# Reshaping a minibinder against a MarR family regulator

Our target is a DNA-binding transcriptional regulator of the MarR family, from Herbiconiux. The site is mostly helical, combining residues near the start of the chain with helices and loops toward its end.

The target sequence: MPNTDETAGRAVLDALVRLRVAEDEKRKVVKVQTGLSENDQEALRVVVDGGASGEPVGPAHLAKALEITGASITVMLDRLEKRGLLRRAASTTDRRALLLRPTEAGIALSAAANATSTASDRLFDTLPAENAAIITQFLERLSETVAQPLAPAV

Our starting binder, 73 residues in three helices: SMEELKRFAERIIEESERVLKEKGPLEALLFAASRSREFVIKLVEAIERGEDVKEAEKYLDKLAKLLEKIKNA

Co-folded model of the target and the binder:
Amino acid sequence: MPNTDETAGRAVLDALVRLRVAEDEKRKVVKVQTGLSENDQEALRVVVDGGASGEPVGPAHLAKALEITGASITVMLDRLEKRGLLRRAASTTDRRALLLRPTEAGIALSAAANATSTASDRLFDTLPAENAAIITQFLERLSETVAQPLAPAV
Amino acid sequence: SMEELKRFAERIIEESERVLKEKGPLEALLFAASRSREFVIKLVEAIERGEDVKEAEKYLDKLAKLLEKIKNA
């Protein structure tokens, strides 16, 4: 049965985009309430990528990547470490050098910020229509839930 | 595999509840939604490989209920 309708796979992709938009709006709210800026989130991405590639980065590399000062990086890293998203560790090859390692919480937050970059149109081209419908409905429910305001009591 | 997806969903629920307790509903909602999106991508990858994912709808429903629970907390 030909269940690989191009329209069905497109619906999943569209629903992923709508969820990303809802998450971006909610992330702005989180930033206001938590102090975790877009730069904080980008720093975390760089640190997670370094750990995953086996080439962890230090504060100087991070400052260069974000185009901010060494003083700004120190303040940011203090904040991120206090939040439990990464930790500093001494380099095994140069004990005066510090390397940055993500925690599980840091990895999860970074994965959320970058999920759309891992999607491939080929993955969705042959997605059976029944599976696509279920996934699309789920993503729409997520988007609606994320977009709604939280209860006033919180 | 469906077993890996199952464990992934269960971990999302567990970690989201911890984030809710430690960080509050807004951070927990963002965490849970983002990890649920990752679950969807992994699910699509499993379907593309031809794997049996019959139980996936159950876990999608559990994740949707998790988000509603966080929103009402």
């Amino acid at each position: 049965m030909p269940n690989t309708d191009e329209t069905a796979g497109r619906a999943v992709l569209d629903a992923l985009v709508r969820l990303r938009v809802a998450e971006d709006e909610k992330r702005k709210v989180v930033k206001v309430q938590t102090g975790l800026s877009e730069n904080d989130q980008e720093a975390l991405r760089v640190v997670v990528d370094g750990g995953a590639s086996g080439e962890p980065v230090g504060p100087a590399h991070l400052a260069k990547a974000l185009e901010i000062t060494g003083a700004s990086i120190t303040v940011m890293l203090d904040r991120l470490e206090k939040r439990g998203l990464l930790r500093r560790a001494a380099s095994t090859t140069d004990r005066r050098a510090l390397l940055l390692r993500p925690t599980e919480a840091g990895i999860a937050l970074s994965a959320a910020a970058n999920a759309t970059s891992t999607a491939s149109d080929r993955l969705f081209d042959t997605l059976p229509a029944e599976n696509a419908a279920i996934i699309t409905q789920f993503l729409e429910r997520l988007s609606e839930t994320v977009a709604q305001p939280l209860a006033p009591a919180v | 595999s469906m077993e890996e997806l199952k464990r992934f969903a269960e971990r999302i629920i567990e970690e989201s509840e911890r984030v809710l307790k430690e960080k509050g509903p807004l951070e927990a909602l963002l965490f849970a939604a983002s990890r649920s999106r990752e679950f969807v991508i992994k699910l699509v990858e499993a379907i593309e490989r031809g794997e049996d994912v019959k139980e996936a709808e159950k876990y999608l429903d559990k994740l949707a209920k998790l988000l509603e629970k966080i929103k009402n907390a």

All the structures and outcomes we discuss are computed, and nobody has measured binding. Each mutant is built on the best design so far, which we call the reference, and compared with it.

## 1. F31L+E45Y+A64K

With F31L+E45Y+A64K, the modelled interaction gets much weaker. In the reference, binder Phe31, Glu45 and Ala64 rest on target Ala108, Leu123 and Phe138, respectively. The mutant cannot be placed reliably, so we can only infer that a lysine may sit badly against that aromatic ring.

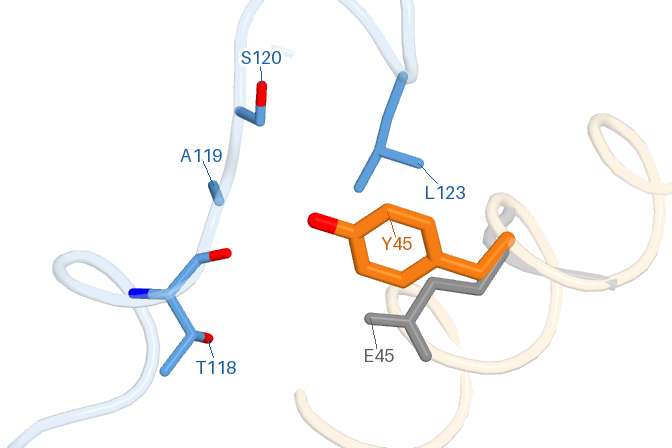
E45Y overlaid on the reference pose, with the old side chain gray, the new one orange, and target residues, including Thr118 and Leu123, blue. These views use one predicted model apiece and draw its polar contacts as dashes; only those that persist from model to model count as bonds in the text.

## 2. L30S+F31W+R35Y+K71T

L30S+F31W+R35Y+K71T is predicted to be deleterious. Binder Leu30 lies against target Glu23 and Val30, whereas serine only grazes Val30 and Leu109. Binder Thr71 lets go of target Thr145 and Gln148. New contacts, including a hydrogen bond from binder Trp31 to the backbone of target Glu104, apparently cannot repay the lost packing.

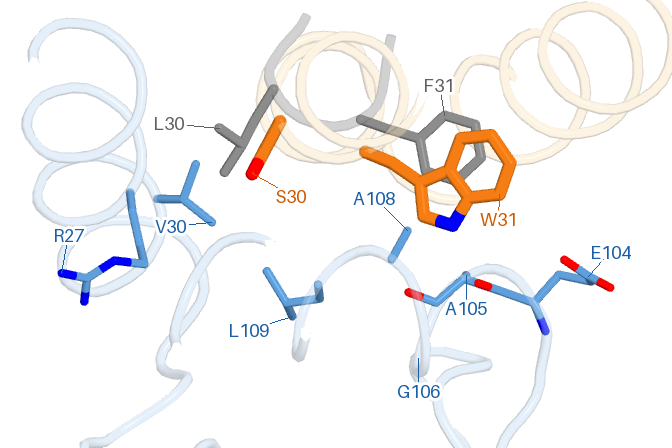
L30S+F31W near target Val30, Glu104, Ala108 and Leu109.

## 3. E15R+R37L+E57S

E15R+R37L+E57S sharply weakens the modelled interaction. Binder Arg37 lies along target Leu16 and Leu19, pairs with Glu23 and hydrogen-bonds to the Ala112 backbone. Leucine can make neither polar contact, which may be why no dependable pose emerges.

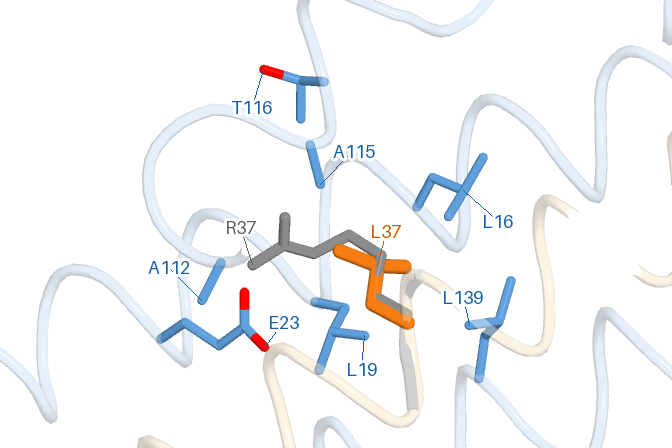
R37L overlaid on the reference pose, near target Leu16, Leu19 and Glu23.

## 4. L20R+L26E+L29A+A64E

The prediction for L20R+L26E+L29A+A64E is strongly deleterious. The new contacts are uncertain, but L29A shortens the side chain meeting target Val146, and A64E brings charge toward target Phe138. Either could disturb nonpolar packing.

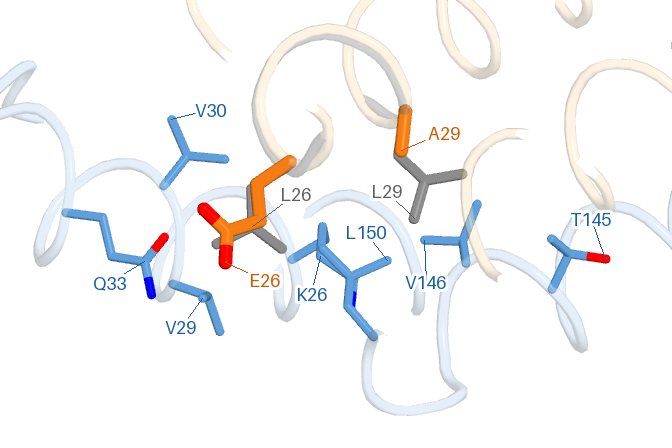
L26E+L29A on the reference pose, near target Lys26, Val30 and Val146.

## 5. F31Y+L43M+V44H+K71L

F31Y+L43M+V44H+K71L makes the modelled interaction far weaker. Binder Val44 nestles among target Leu123, Phe124 and Leu127, where a polar histidine may fit poorly. Without a trustworthy pose, we cannot tell what any of the new side chains touches.

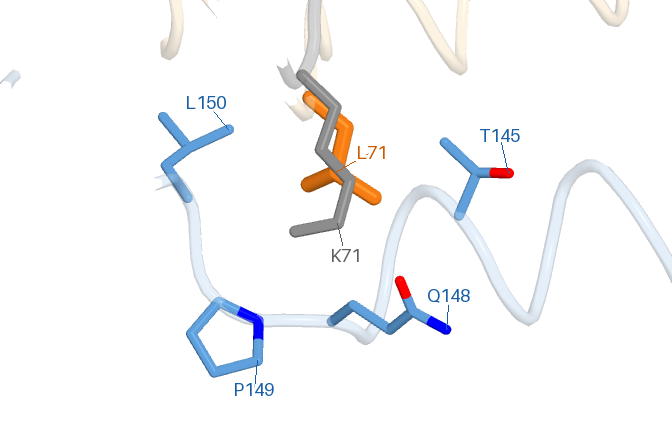
K71L on the reference pose, near target Thr145, Gln148 and Leu150.

## 6. E27Y+V40L+L43R

E27Y+V40L+L43R is predicted to be highly deleterious. Binder Val40 and Leu43 both lean on target Ile135. Added bulk or a buried arginine could upset this hydrophobic patch, although the mutant's placement is unresolved.

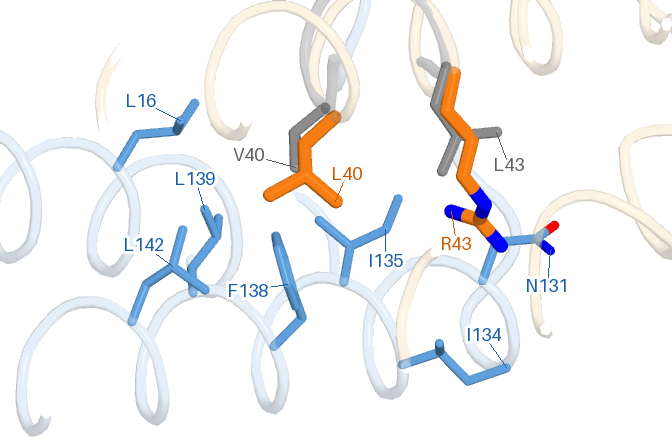
V40L+L43R on the reference pose, near target Ile135, Phe138 and Leu139.

## 7. E27Q+L29F+I47F+L60F

The modelled interaction gets much weaker with E27Q+L29F+I47F+L60F. Binder Leu29 meets target Val146, Ile47 meets target Leu127 and Pro128, and Leu60 meets target Phe138. Rigid rings may crowd these spots, but we have no reliable complex to check.

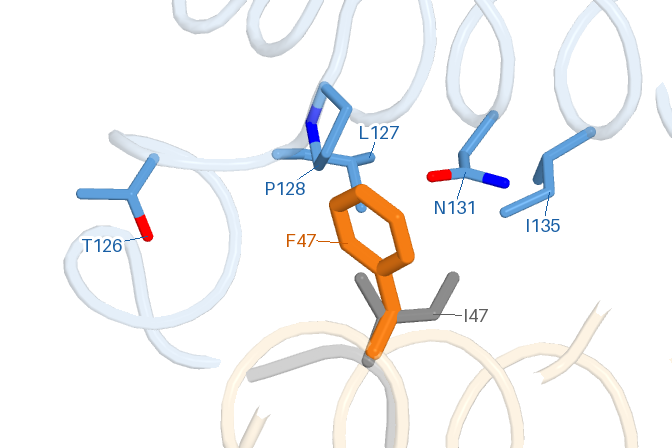
I47F on the reference pose, near target Leu127, Pro128 and Asn131.

## 8. L29G+L30M+F31V+E68D

For L29G+L30M+F31V+E68D, the predicted effect is severely deleterious, and the binding mode is unclear. Glycine removes the side chain touching target Val146 and tends to loosen helices. Aspartate may also be too short to keep binder Glu68's hydrogen bond to target Thr145.

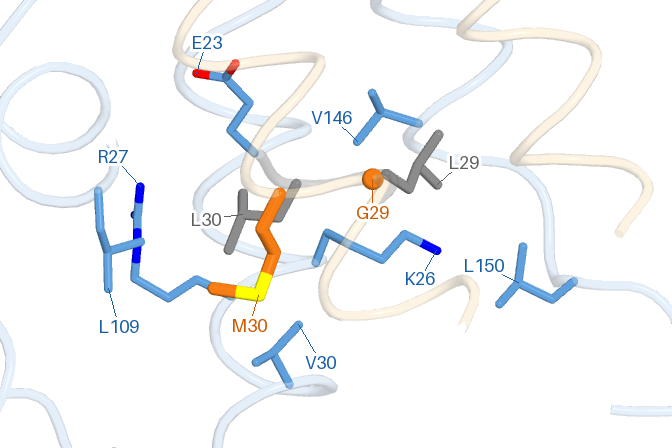
L29G+L30M on the reference pose, near target Glu23, Val30 and Val146.

## 9. L30Y+E45W+I47F

L30Y+E45W+I47F greatly weakens the modelled interaction. Large aromatics replace the side chains facing target Val30, Leu123 and Leu127. Crowding is plausible, though no convincing pose confirms it.

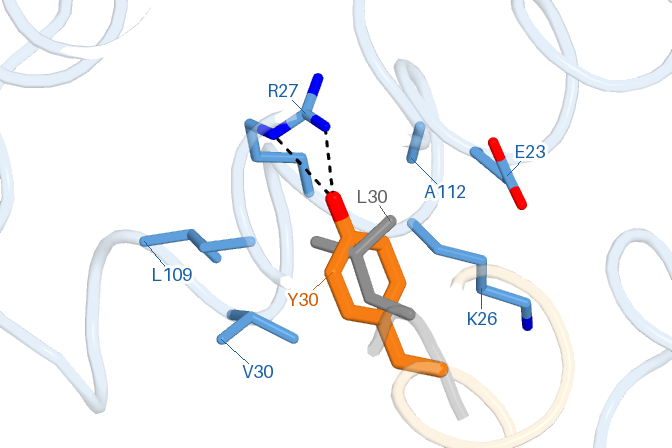
L30Y near target Glu23, Lys26, Arg27 and Val30.

## 10. K23R+L26E+I41L

With K23R+L26E+I41L, the modelled interaction gets much stronger, and this mutant becomes the reference. Where binder Leu26 simply rests against target Lys26, glutamate forms a salt bridge while still touching target Val30 and Leu150. Binder Arg23 loses lysine's hydrogen bond to the target Arg83 backbone, and binder position 41 makes only glancing contact either way.

The new charge pair is a tempting explanation, but nothing isolates it. Remember that L26E is also in mutant 4, so it cannot guarantee a gain.

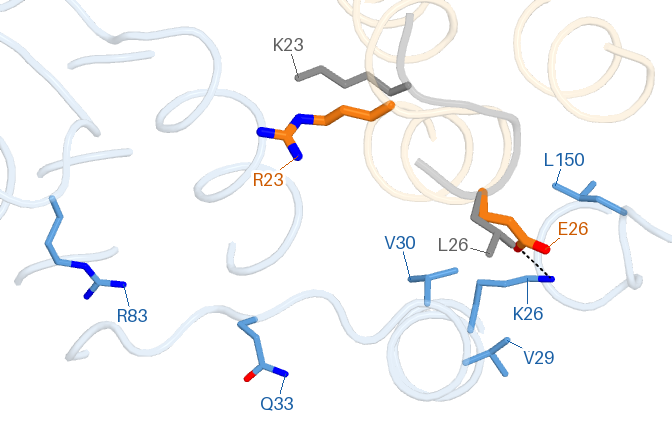
K23R+L26E with target Lys26, Val30, Arg83 and Leu150.

## 11. E22R+A33E+E48Q

E22R+A33E+E48Q is predicted to be very deleterious. Binder Ala33 sits against target Glu23, so glutamate could bring both crowding and repulsion. The pose is too uncertain to say whether binder Gln48 stays on target Leu123.

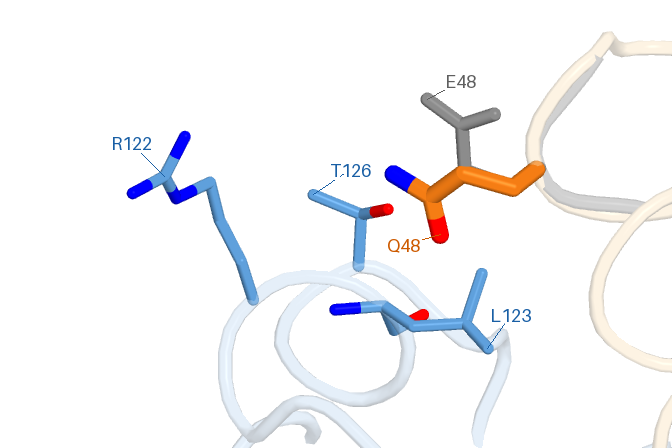
E48Q on the reference pose, near target Arg122 and Leu123.

## 12. R23L+E27I+S34Q+V44I

R23L+E27I+S34Q+V44I is predicted to be beneficial, and we carry it forward as the reference. Binder Leu23 reaches target Ala105, where arginine has no lasting partner. Ile27 trades target Val32 for Val30 and Leu109, and Ile44 trades target Leu123 for Ile135. Binder Gln34 hydrogen-bonds to target Arg27, whereas serine bonds to Glu23. Nearby, binder Glu48 gains a salt bridge with target Arg122. Better hydrophobic coverage probably helps, but the credit belongs to the set.

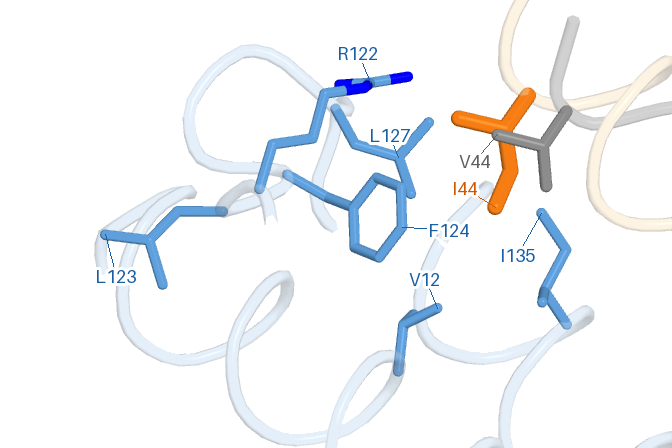
V44I among target Phe124, Leu127 and Ile135.

## 13. L30H+E68H+K71V

The modelled interaction gets weaker with L30H+E68H+K71V. Binder His30 adds a hydrogen bond to the target Ala108 backbone. However, binder positions 34, 68 and 71 lose theirs to target Arg27, Thr145 and Gln148, which looks like a poor exchange.

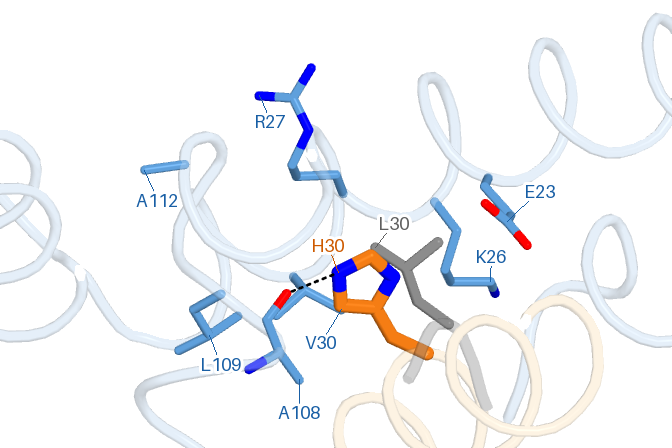
L30H near target Lys26, Arg27, Val30 and Ala108.

## 14. R37P+I47V+E48I+E68N

R37P+I47V+E48I+E68N has a strongly deleterious predicted effect, with no settled pose. It removes the charges that pair with target Glu23 and Arg122, and proline probably distorts the binder's second helix.

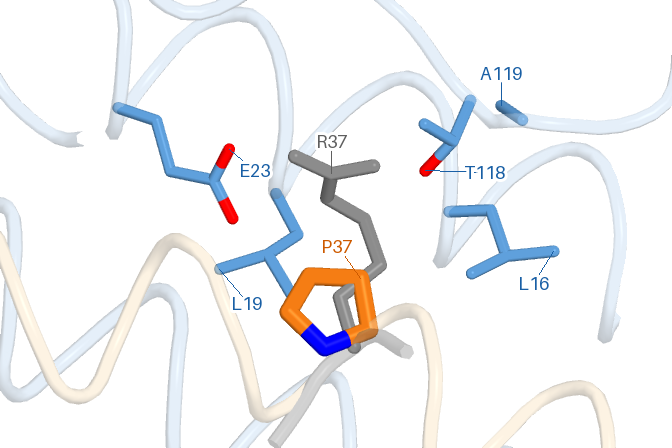
R37P on the reference pose, near target Leu16, Leu19 and Glu23.

## 15. E26M+L30F+R37F

E26M+L30F+R37F leaves the modelled interaction far weaker. All the new side chains find packing partners, and binder Phe37 still covers target Leu16 and Leu19. Yet the salt bridges to target Lys26 and Glu23 are gone, suggesting that nonpolar contact alone cannot replace them.

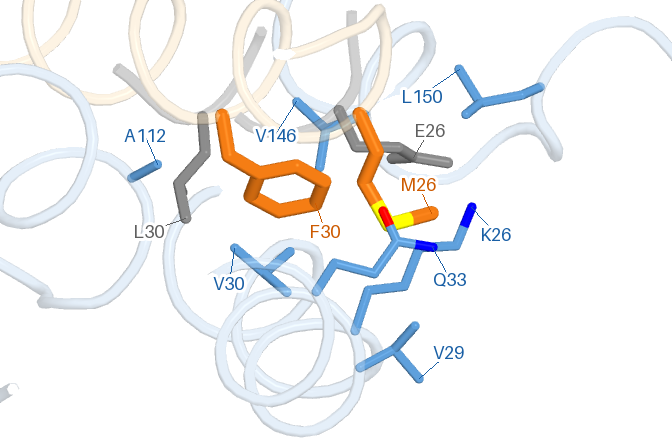
E26M+L30F near target Lys26, Val30, Gln33 and Val146.

## 16. L29I+S36Y+L41Y+L67M

L29I+S36Y+L41Y+L67M is predicted to be highly deleterious. Binder Ser36 already touches target Phe138, so tyrosine may lack room. L29I and L67M reshape side chains facing target Val146 and Leu142, but the new contacts cannot be read reliably.

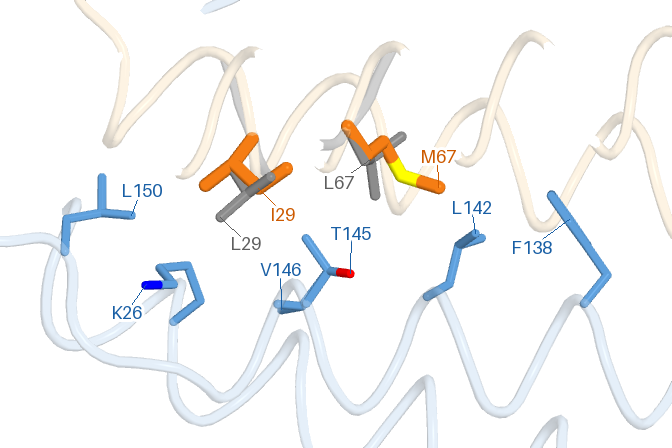
L29I+L67M on the reference pose, near target Leu142, Thr145 and Val146.

## 17. I27L+Q34L+L60I

With I27L+Q34L+L60I, the modelled interaction gets much weaker, and the binder's placement becomes doubtful. Leucine cannot supply binder Gln34's hydrogen bond to target Arg27. The other substitutions look mild, but altered branching may matter against target Val30 and Phe138.

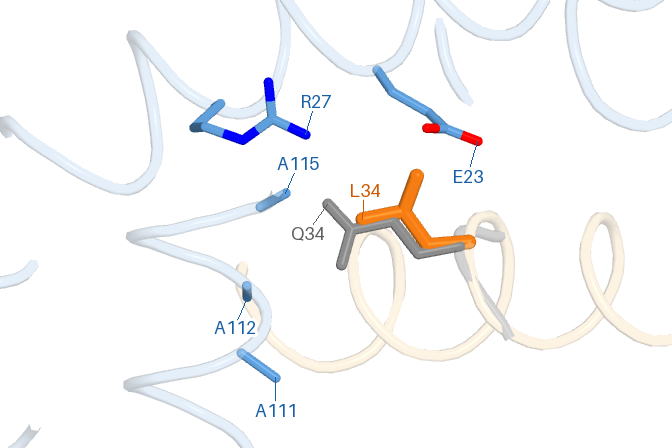
Q34L on the reference pose, near target Glu23 and Arg27.

## What this target wants

The best design is mutant 12, with a far stronger modelled interaction than the start. Relative to that start, it carries K23L+L26E+E27I+S34Q+I41L+V44I.

Its sequence: SMEELKRFAERIIEESERVLKELGPEIALLFAAQRSREFVLKLIEAIERGEDVKEAEKYLDKLAKLLEKIKNA

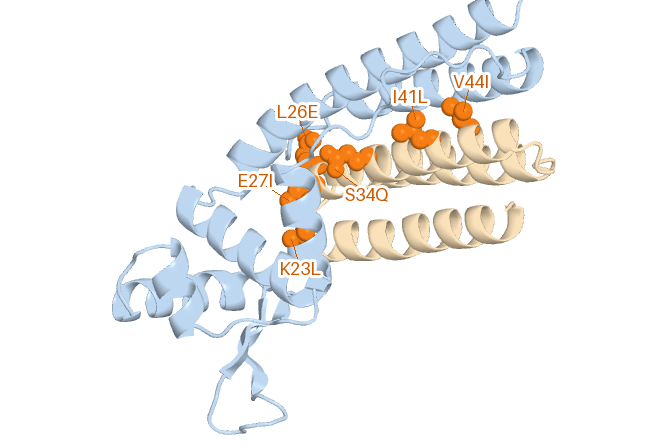
The final complex, with the target pale blue, the binder pale orange, and side chains that differ from the start as orange spheres.

Because the substitutions always come in groups, our advice on single positions is inferred. The binder's second helix carries most of the interface. There the predictions favor complementary polar side chains: Glu26 for target Lys26, Gln34 for target Arg27, Arg37 for target Glu23, and Glu48 for target Arg122.

Around these, they favor aliphatic residues. Binder Leu23, Ile27 and Leu30 cover target Ala105, Leu109 and Val30, while binder Leu29 meets target Val146. Binder Val40, Leu43, Ile44 and Ile47 fill the patch around target Phe124, Leu127 and Ile135. On the third helix, Leu60, Leu63, Ala64 and Leu67 cover target Phe138 and Leu142, and the long polar Glu68 and Lys71 reach target Thr145 and Gln148.

The predictions argue against new charges on these hydrophobic patches, bulky aromatics in place of smaller interface residues, glycine or proline in the middle of the second helix, and trading salt bridges or hydrogen bonds for packing alone.